# Side-chain changes in a minibinder against a DUF2750 protein

The target surface covered by the binder combined an exposed β-strand edge, neighbouring helices and several loops, with acidic, basic and nonpolar side chains among them. It belonged to a DUF2750 domain-containing protein from Alteromonadaceae, and the binder was a 70-residue miniprotein. All structures and binding outcomes described here were computed, and none was measured.

Target sequence: MNETHQALLEFANKIKQSQTMWGLTADEAEEDWVVVDSQEFENTEVLLVWSSQQAAQATCTDEWADYKPTSIPVAEYFDFWLEELGKDGVRIGTDWQDDQHNTEAEMVELARVLVESGVYQDQ

Starting binder sequence: QSLLELSRNPAFSRIERIFIIIAELREVERLGFTEEYRRERERRGGIDIDPKTGIRIYVYDLERIAARRQ

Each trial was made on the current lead, the best design up to that point, and compared with it. The starting design, which could not be placed reliably on the target, was the first lead.

## 1. Tyr60Met

Predicted binding was reduced by Tyr60Met. The change replaced an aromatic ring in a binder loop with a flexible side chain, but neither version had a dependable placement, so contacts could not explain the loss. The starting design remained the current lead.

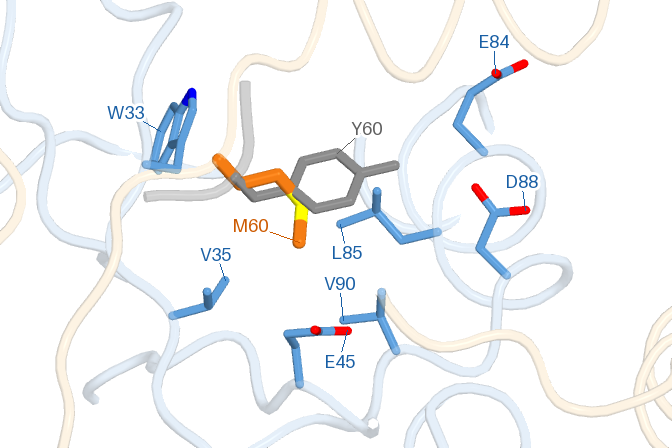
Tyr60Met is shown with the old side chain in gray, the new one in orange and target residues, including Trp33, Glu84 and Leu85, in blue. Here and below, any dashes link polar atoms that lie close in one sampled model; the text goes by what most predictions agree on, which may be fewer bonds.

## 2. Asp48Arg/Tyr60Phe/Leu62Lys

Asp48Arg/Tyr60Phe/Leu62Lys gave a large predicted gain and became the current lead. The binder now took up a well-defined position. Arg48, in its first strand, formed a salt bridge with target Asp32. Phe60 made a backbone hydrogen bond with target Glu31 and nestled against Phe80, Trp81, Glu84 and Leu85. Lys62, in the fourth helix, paired with target Glu76 and touched Phe80.

Positive charges probably suited these acidic partners, and a ring without a hydroxyl may have suited the largely nonpolar patch, although no change was tested alone.

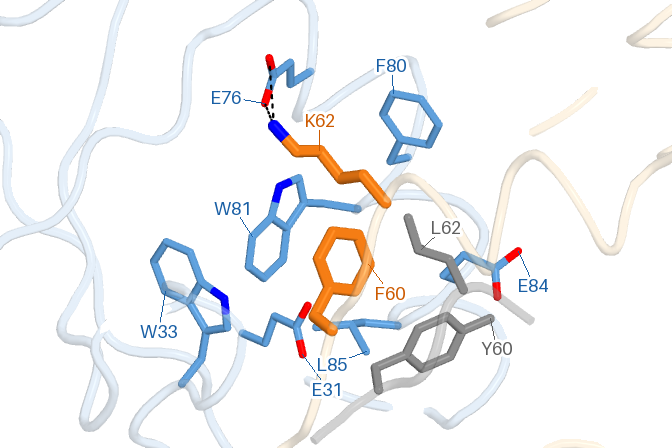
Tyr60Phe/Leu62Lys is shown near target Glu31, Glu76, Phe80, Trp81 and Leu85, with the old binder laid onto the new pose.

## 3. Glu29Tyr/Arg38Tyr/Tyr58Leu

Glu29Tyr/Arg38Tyr/Tyr58Leu was predicted to diminish binding sharply and was dropped. In the second helix, Tyr29 removed a like-charge pairing with target Glu106 and hydrogen-bonded to the Gly86 backbone. Leu58 kept the tyrosine's contacts in the second strand. In the third helix, however, Tyr38 traded a salt bridge with target Glu45 for a glancing contact with Asn43. Binder Arg26 and Arg41 also lost salt bridges, which may have outweighed a new one from Arg44.

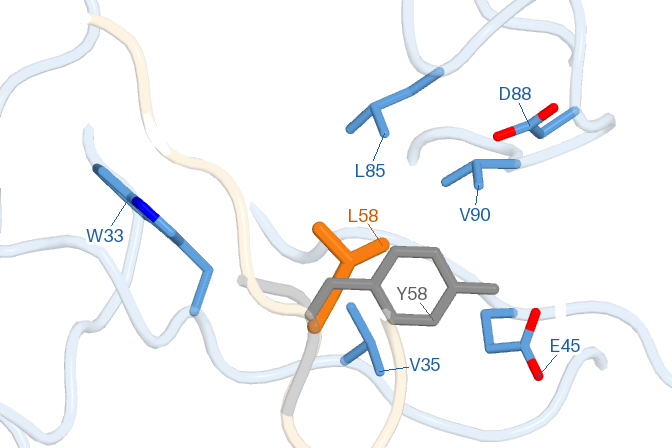
Tyr58Leu is shown with target Trp33, Val35, Leu85 and Val90.

## 4. Leu4Asn/Ile15Asn/Arg48His

A large predicted loss followed Leu4Asn/Ile15Asn/Arg48His, and the current lead stood. Binder Leu4, in the first helix, had rested against target Glu83, and Ile15, in the second, against Val115, Tyr120 and Asp122. The variant had no reliable placement. Asparagine probably replaced this packing poorly, and a mostly neutral histidine was unlikely to sustain the salt bridge to target Asp32.

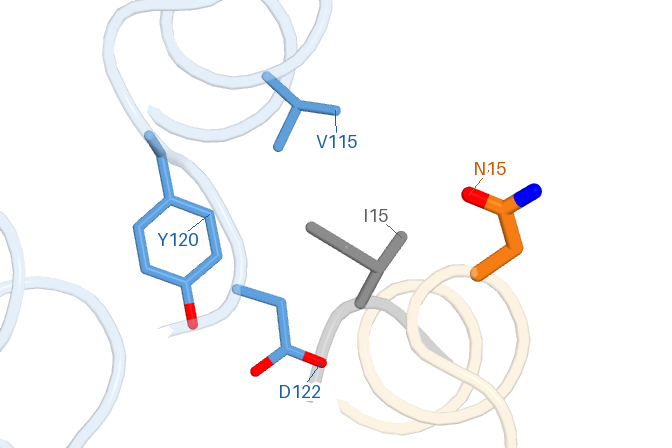
Ile15Asn is shown beside target Val115, Tyr120 and Asp122.

## 5. Thr34Glu/Arg38Lys/Arg56Tyr

With Thr34Glu/Arg38Lys/Arg56Tyr, predicted binding was greatly reduced, and the set was discarded. Binder Thr34, in the third helix, had touched target Asp88. Both arginines had paired with target Glu45, and Arg56, in the second strand, also with Asp37. The complex became uncertain, plausibly because one change added an acid beside an acid and another removed a well-paired positive charge.

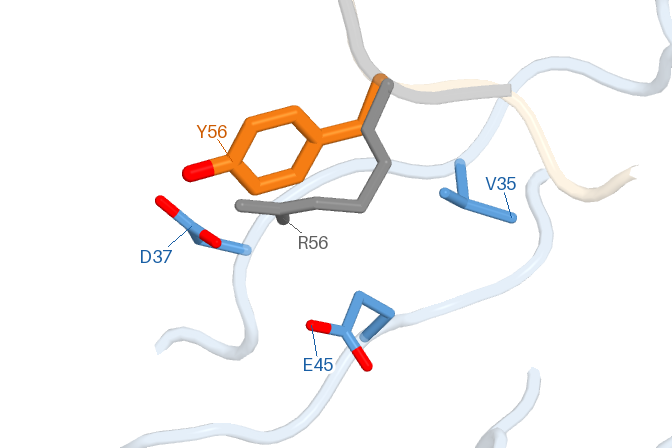
Arg56Tyr is shown with target Val35, Asp37 and Glu45.

## 6. Arg8Ala/Arg14Met/Asp50Phe

Arg8Ala/Arg14Met/Asp50Phe brought a steep predicted loss and was not kept. In the current lead, Arg8 formed a salt bridge with target Glu83, while Arg14 and Asp50 hydrogen-bonded to target Tyr120 and Tyr67, respectively. Nonpolar side chains could not supply these bonds from the first two helices and first strand, which may explain why the binder no longer had a clear position.

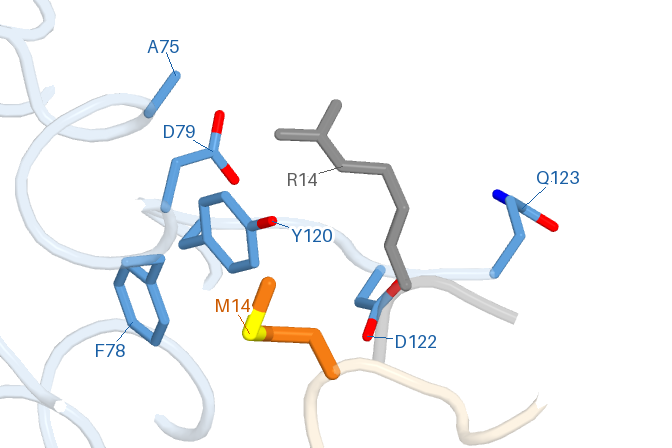
Arg14Met is shown near target Phe78, Tyr120, Asp122 and Gln123.

## 7. Ile18Val

Ile18Val was predicted to boost binding and was carried forward. Valine, one carbon smaller, kept this second-helix position against target Phe78 and Tyr120. Nearby, binder Arg14 gained a hydrogen bond to the target Gln121 backbone and contact with Asp122. The smaller side chain may have let the helix settle closer to the target's C-terminal loop.

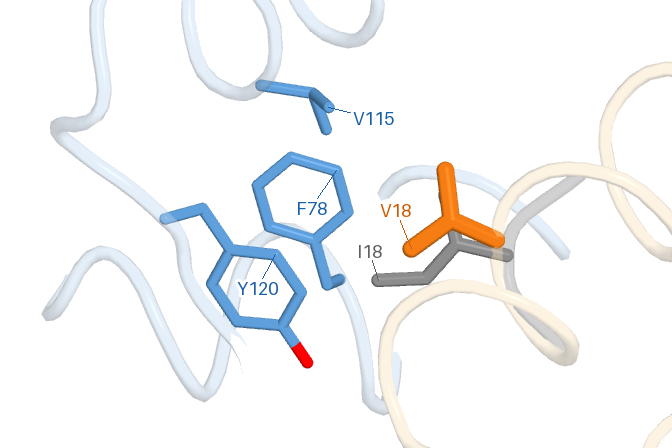
Ile18Val is shown beside target Phe78, Val115 and Tyr120.

## 8. Ser7Trp/Arg38Asn/Tyr58Lys

Predicted binding was strongly reduced by Ser7Trp/Arg38Asn/Tyr58Lys, so the current lead stayed. Binder Ser7 had lacked a lasting partner, but Arg38 had paired with target Glu45, and Tyr58 had lain against target Val35, Leu85 and Val90 while hydrogen-bonding to Asp88. The variant could not be positioned with confidence. Losing the salt bridge and putting a charge among nonpolar residues were both plausible causes.

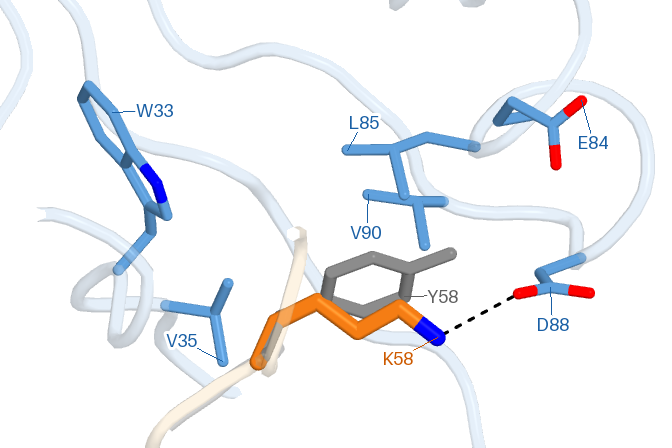
Tyr58Lys is shown among target Val35, Leu85, Asp88 and Val90.

## 9. Phe19Tyr/Ile22Tyr/Ile57Met

Phe19Tyr/Ile22Tyr/Ile57Met produced a large predicted loss and was set aside. In the second helix, position 19 only grazed the target before and after, while Tyr22 kept contact with target Val108 and hydrogen-bonded to Arg112. Met57, in the second strand, added target Ala26 and Trp33 to its neighbours. These local contacts did not explain the loss. Binder Arg14 and Ile15 did lose contacts around target Gln121 and Asp122, suggesting that the helix had shifted.

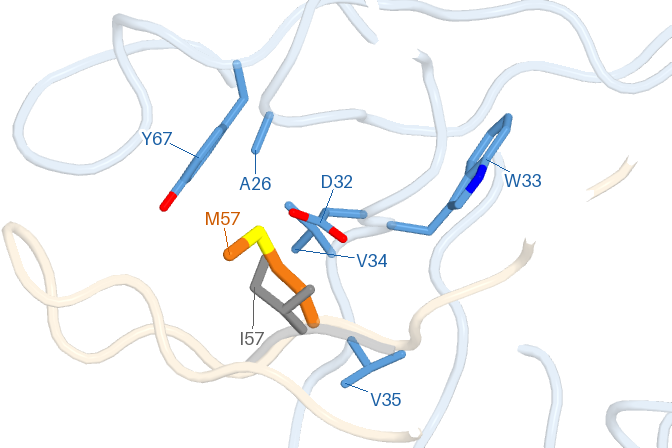
Ile57Met is shown with target Ala26, Asp32, Trp33 and Val34.

## 10. Ile21Leu/Ile49Ala/Ile57Leu

Ile21Leu/Ile49Ala/Ile57Leu left predicted binding essentially unchanged and was not adopted. Leu21, in the second helix, met target Leu82 and Glu83 as isoleucine had, and first-strand position 49 had no steady partner in either form. Leu57 additionally reached target Ala26. Binder Arg41 took over the salt bridge to target Glu45 from Arg38, consistent with a roughly even exchange.

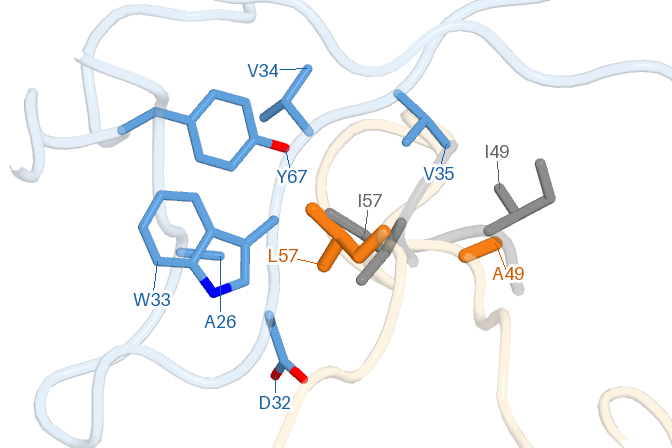
Ile57Leu/Ile49Ala is shown with target Ala26, Asp32, Val34 and Tyr67.

## 11. Ile21Leu/Arg44Glu/Ile57Leu

Predicted binding was improved by Ile21Leu/Arg44Glu/Ile57Leu, which became the current lead. Leu21 again kept its neighbours, while Leu57 touched target Ala26 and Trp33 as well as Asp32 and Val34. Position 44, in the third helix, made no persistent target contact before or after. The variant differed from trial 10 only in having Glu44 and retaining Ile49, so an indirect effect of either was possible, and the leucines alone could not be credited.

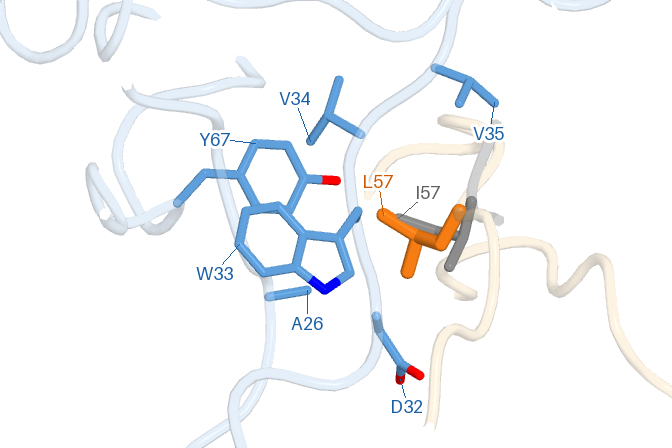
Ile57Leu is shown beside target Ala26, Asp32, Trp33 and Val34.

## 12. Asn9Asp/Phe60Leu/Arg69Gln

Asn9Asp/Phe60Leu/Arg69Gln was predicted to diminish binding and was dropped. Loop position 9 had no steady partner either way. Leu60 preserved the backbone bond to target Glu31 and reached Trp33, but lost Phe80 and Glu84. In the fourth helix, Gln69 offered only a hydrogen bond to target Glu84, where arginine had formed salt bridges with Glu83 and Glu84. Either the missing ring or the missing charge could have been responsible.

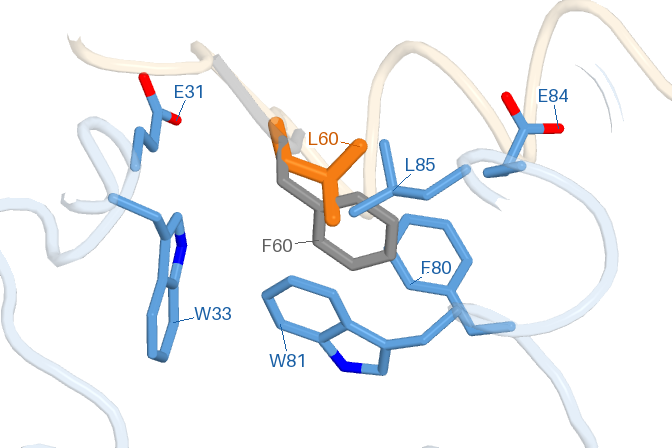
Phe60Leu is shown among target Trp33, Phe80, Trp81 and Leu85.

## 13. Arg26Ile/Thr34Gln/Ile47Lys

After Arg26Ile/Thr34Gln/Ile47Lys, predicted binding was about the same, and the current lead was retained. In the second helix, Ile26 gave up a salt bridge with target Glu106 but removed a positive charge near Arg112. Gln34 added a hydrogen bond to the target Gly86 backbone, whereas first-strand Lys47 only brushed target Glu45, against which isoleucine had rested. These effects may have cancelled.

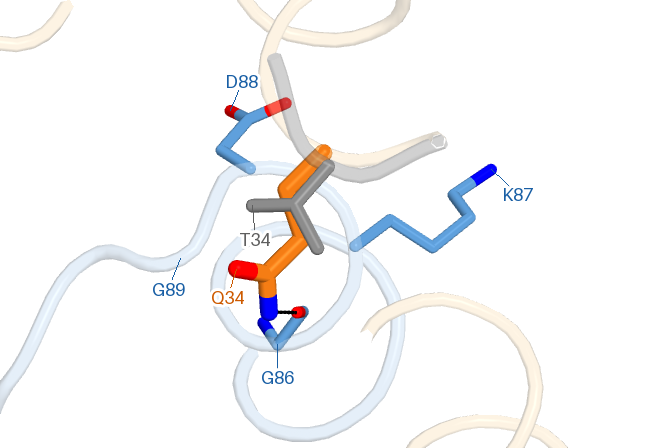
Thr34Gln is shown with target Gly86, Lys87, Asp88 and Gly89.

## 14. Arg8His/Tyr37Glu/Arg68Trp

Arg8His/Tyr37Glu/Arg68Trp led to a predicted loss and was not kept. His8 made a hydrogen bond to target Glu83 in place of a salt bridge, and third-helix Glu37 lost the tyrosine's contact with target Lys87. Both probably loosened the interface, and Trp68, in the fourth helix, found no lasting contact to compensate.

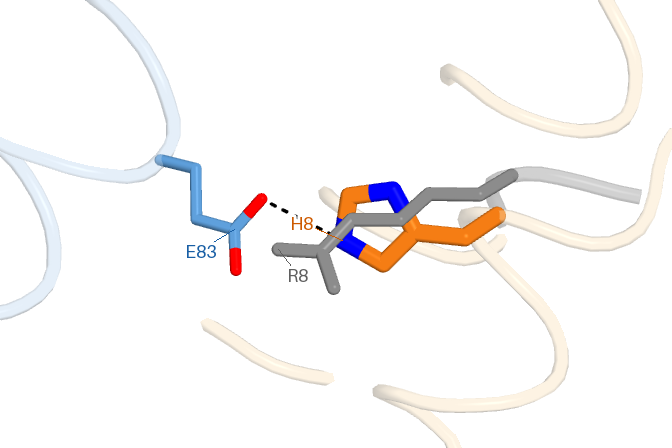
Arg8His is shown beside target Glu83.

## 15. Glu24Trp/Arg26Glu/Arg64Glu

Glu24Trp/Arg26Glu/Arg64Glu yielded a predicted gain and became the current lead. In the second helix, Trp24 lay against target Lys87, where glutamate had made no steady contact. Glu26 gave up the pairing with target Glu106 but turned a likely repulsion from Arg112 into a salt bridge. Glu64, in the fourth helix, newly touched target Phe80, though close to the like charge of Glu84.

Since removing the charge at position 26 had brought no net gain in trial 13, reversing it may have mattered, but both trials included other changes.

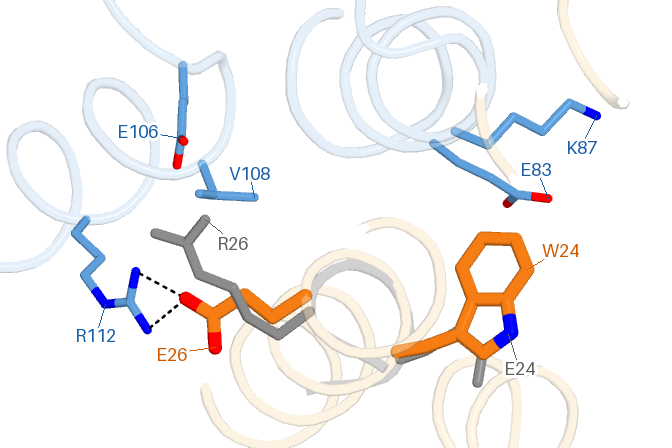
Arg26Glu/Glu24Trp is shown with target Lys87, Glu106, Val108 and Arg112.

## 16. Phe19Met

Predicted binding was practically unchanged by Phe19Met, and phenylalanine was kept. The ring had touched target Val115, whereas methionine had no stable partner, suggesting that this contact contributed little.

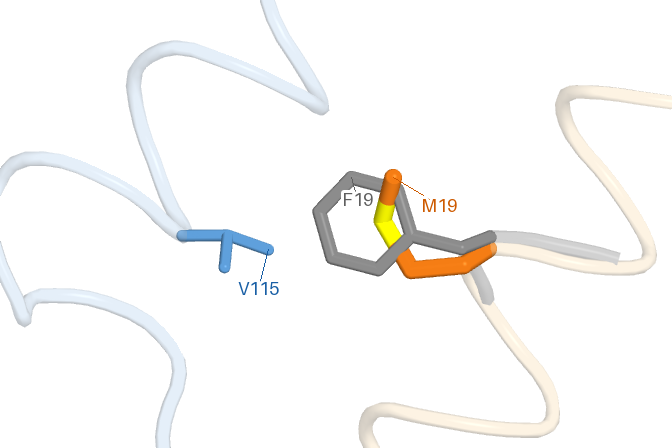
Phe19Met is shown near target Val115.

## The final design

The best design overall came from trial 15, with a confidently modelled interface and far better predicted binding than the start. It carried Ile18Val/Ile21Leu/Glu24Trp/Arg26Glu/Arg44Glu/Asp48Arg/Ile57Leu/Tyr60Phe/Leu62Lys/Arg64Glu.

Final binder sequence: QSLLELSRNPAFSRIERVFILIAWLEEVERLGFTEEYRREREREGGIRIDPKTGIRLYVFDKEEIAARRQ

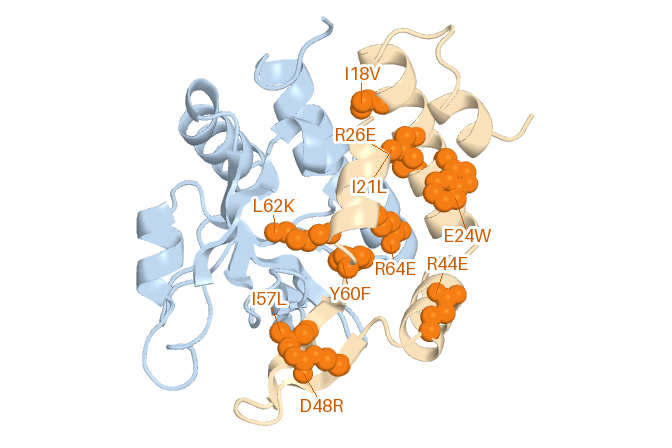
The final complex is shown with the target in pale blue, the binder in pale orange and side chains that differ from the start as orange spheres.

## What this target wants from a binder

The predictions favored a binder strand and loop whose positions 56, 58 and 60 paired with the backbone of target Val35, Trp33 and Glu31. Aromatic side chains suited the adjoining nonpolar surface, with Tyr58 against target Val35, Leu85 and Val90, and Phe60 against target Phe80 and Trp81. Along the binder's second helix, aliphatic residues were favored at 15, 18, 21 and 22. Valine at 18 was the only gain traced to a single change, so preferences drawn from grouped changes were less certain.

Around this core, the predictions favored locally matched charges. Binder Arg8 met target Glu83, Arg48 met Asp32, and Arg38 and Arg56 met Glu45, while Lys62 finished beside target Glu30. The target's basic residues were served differently, Arg112 by binder Glu26 and Lys87 by the rings of Trp24 and Tyr37. Binder Arg14 and Asp50 supplied hydrogen bonds to target tyrosines.

The changes to avoid, on these predictions, were those that stripped arginines from the target's acidic patches, put polar or charged groups at binder positions 15 and 58, removed the ring at 60, or added bulk at 22.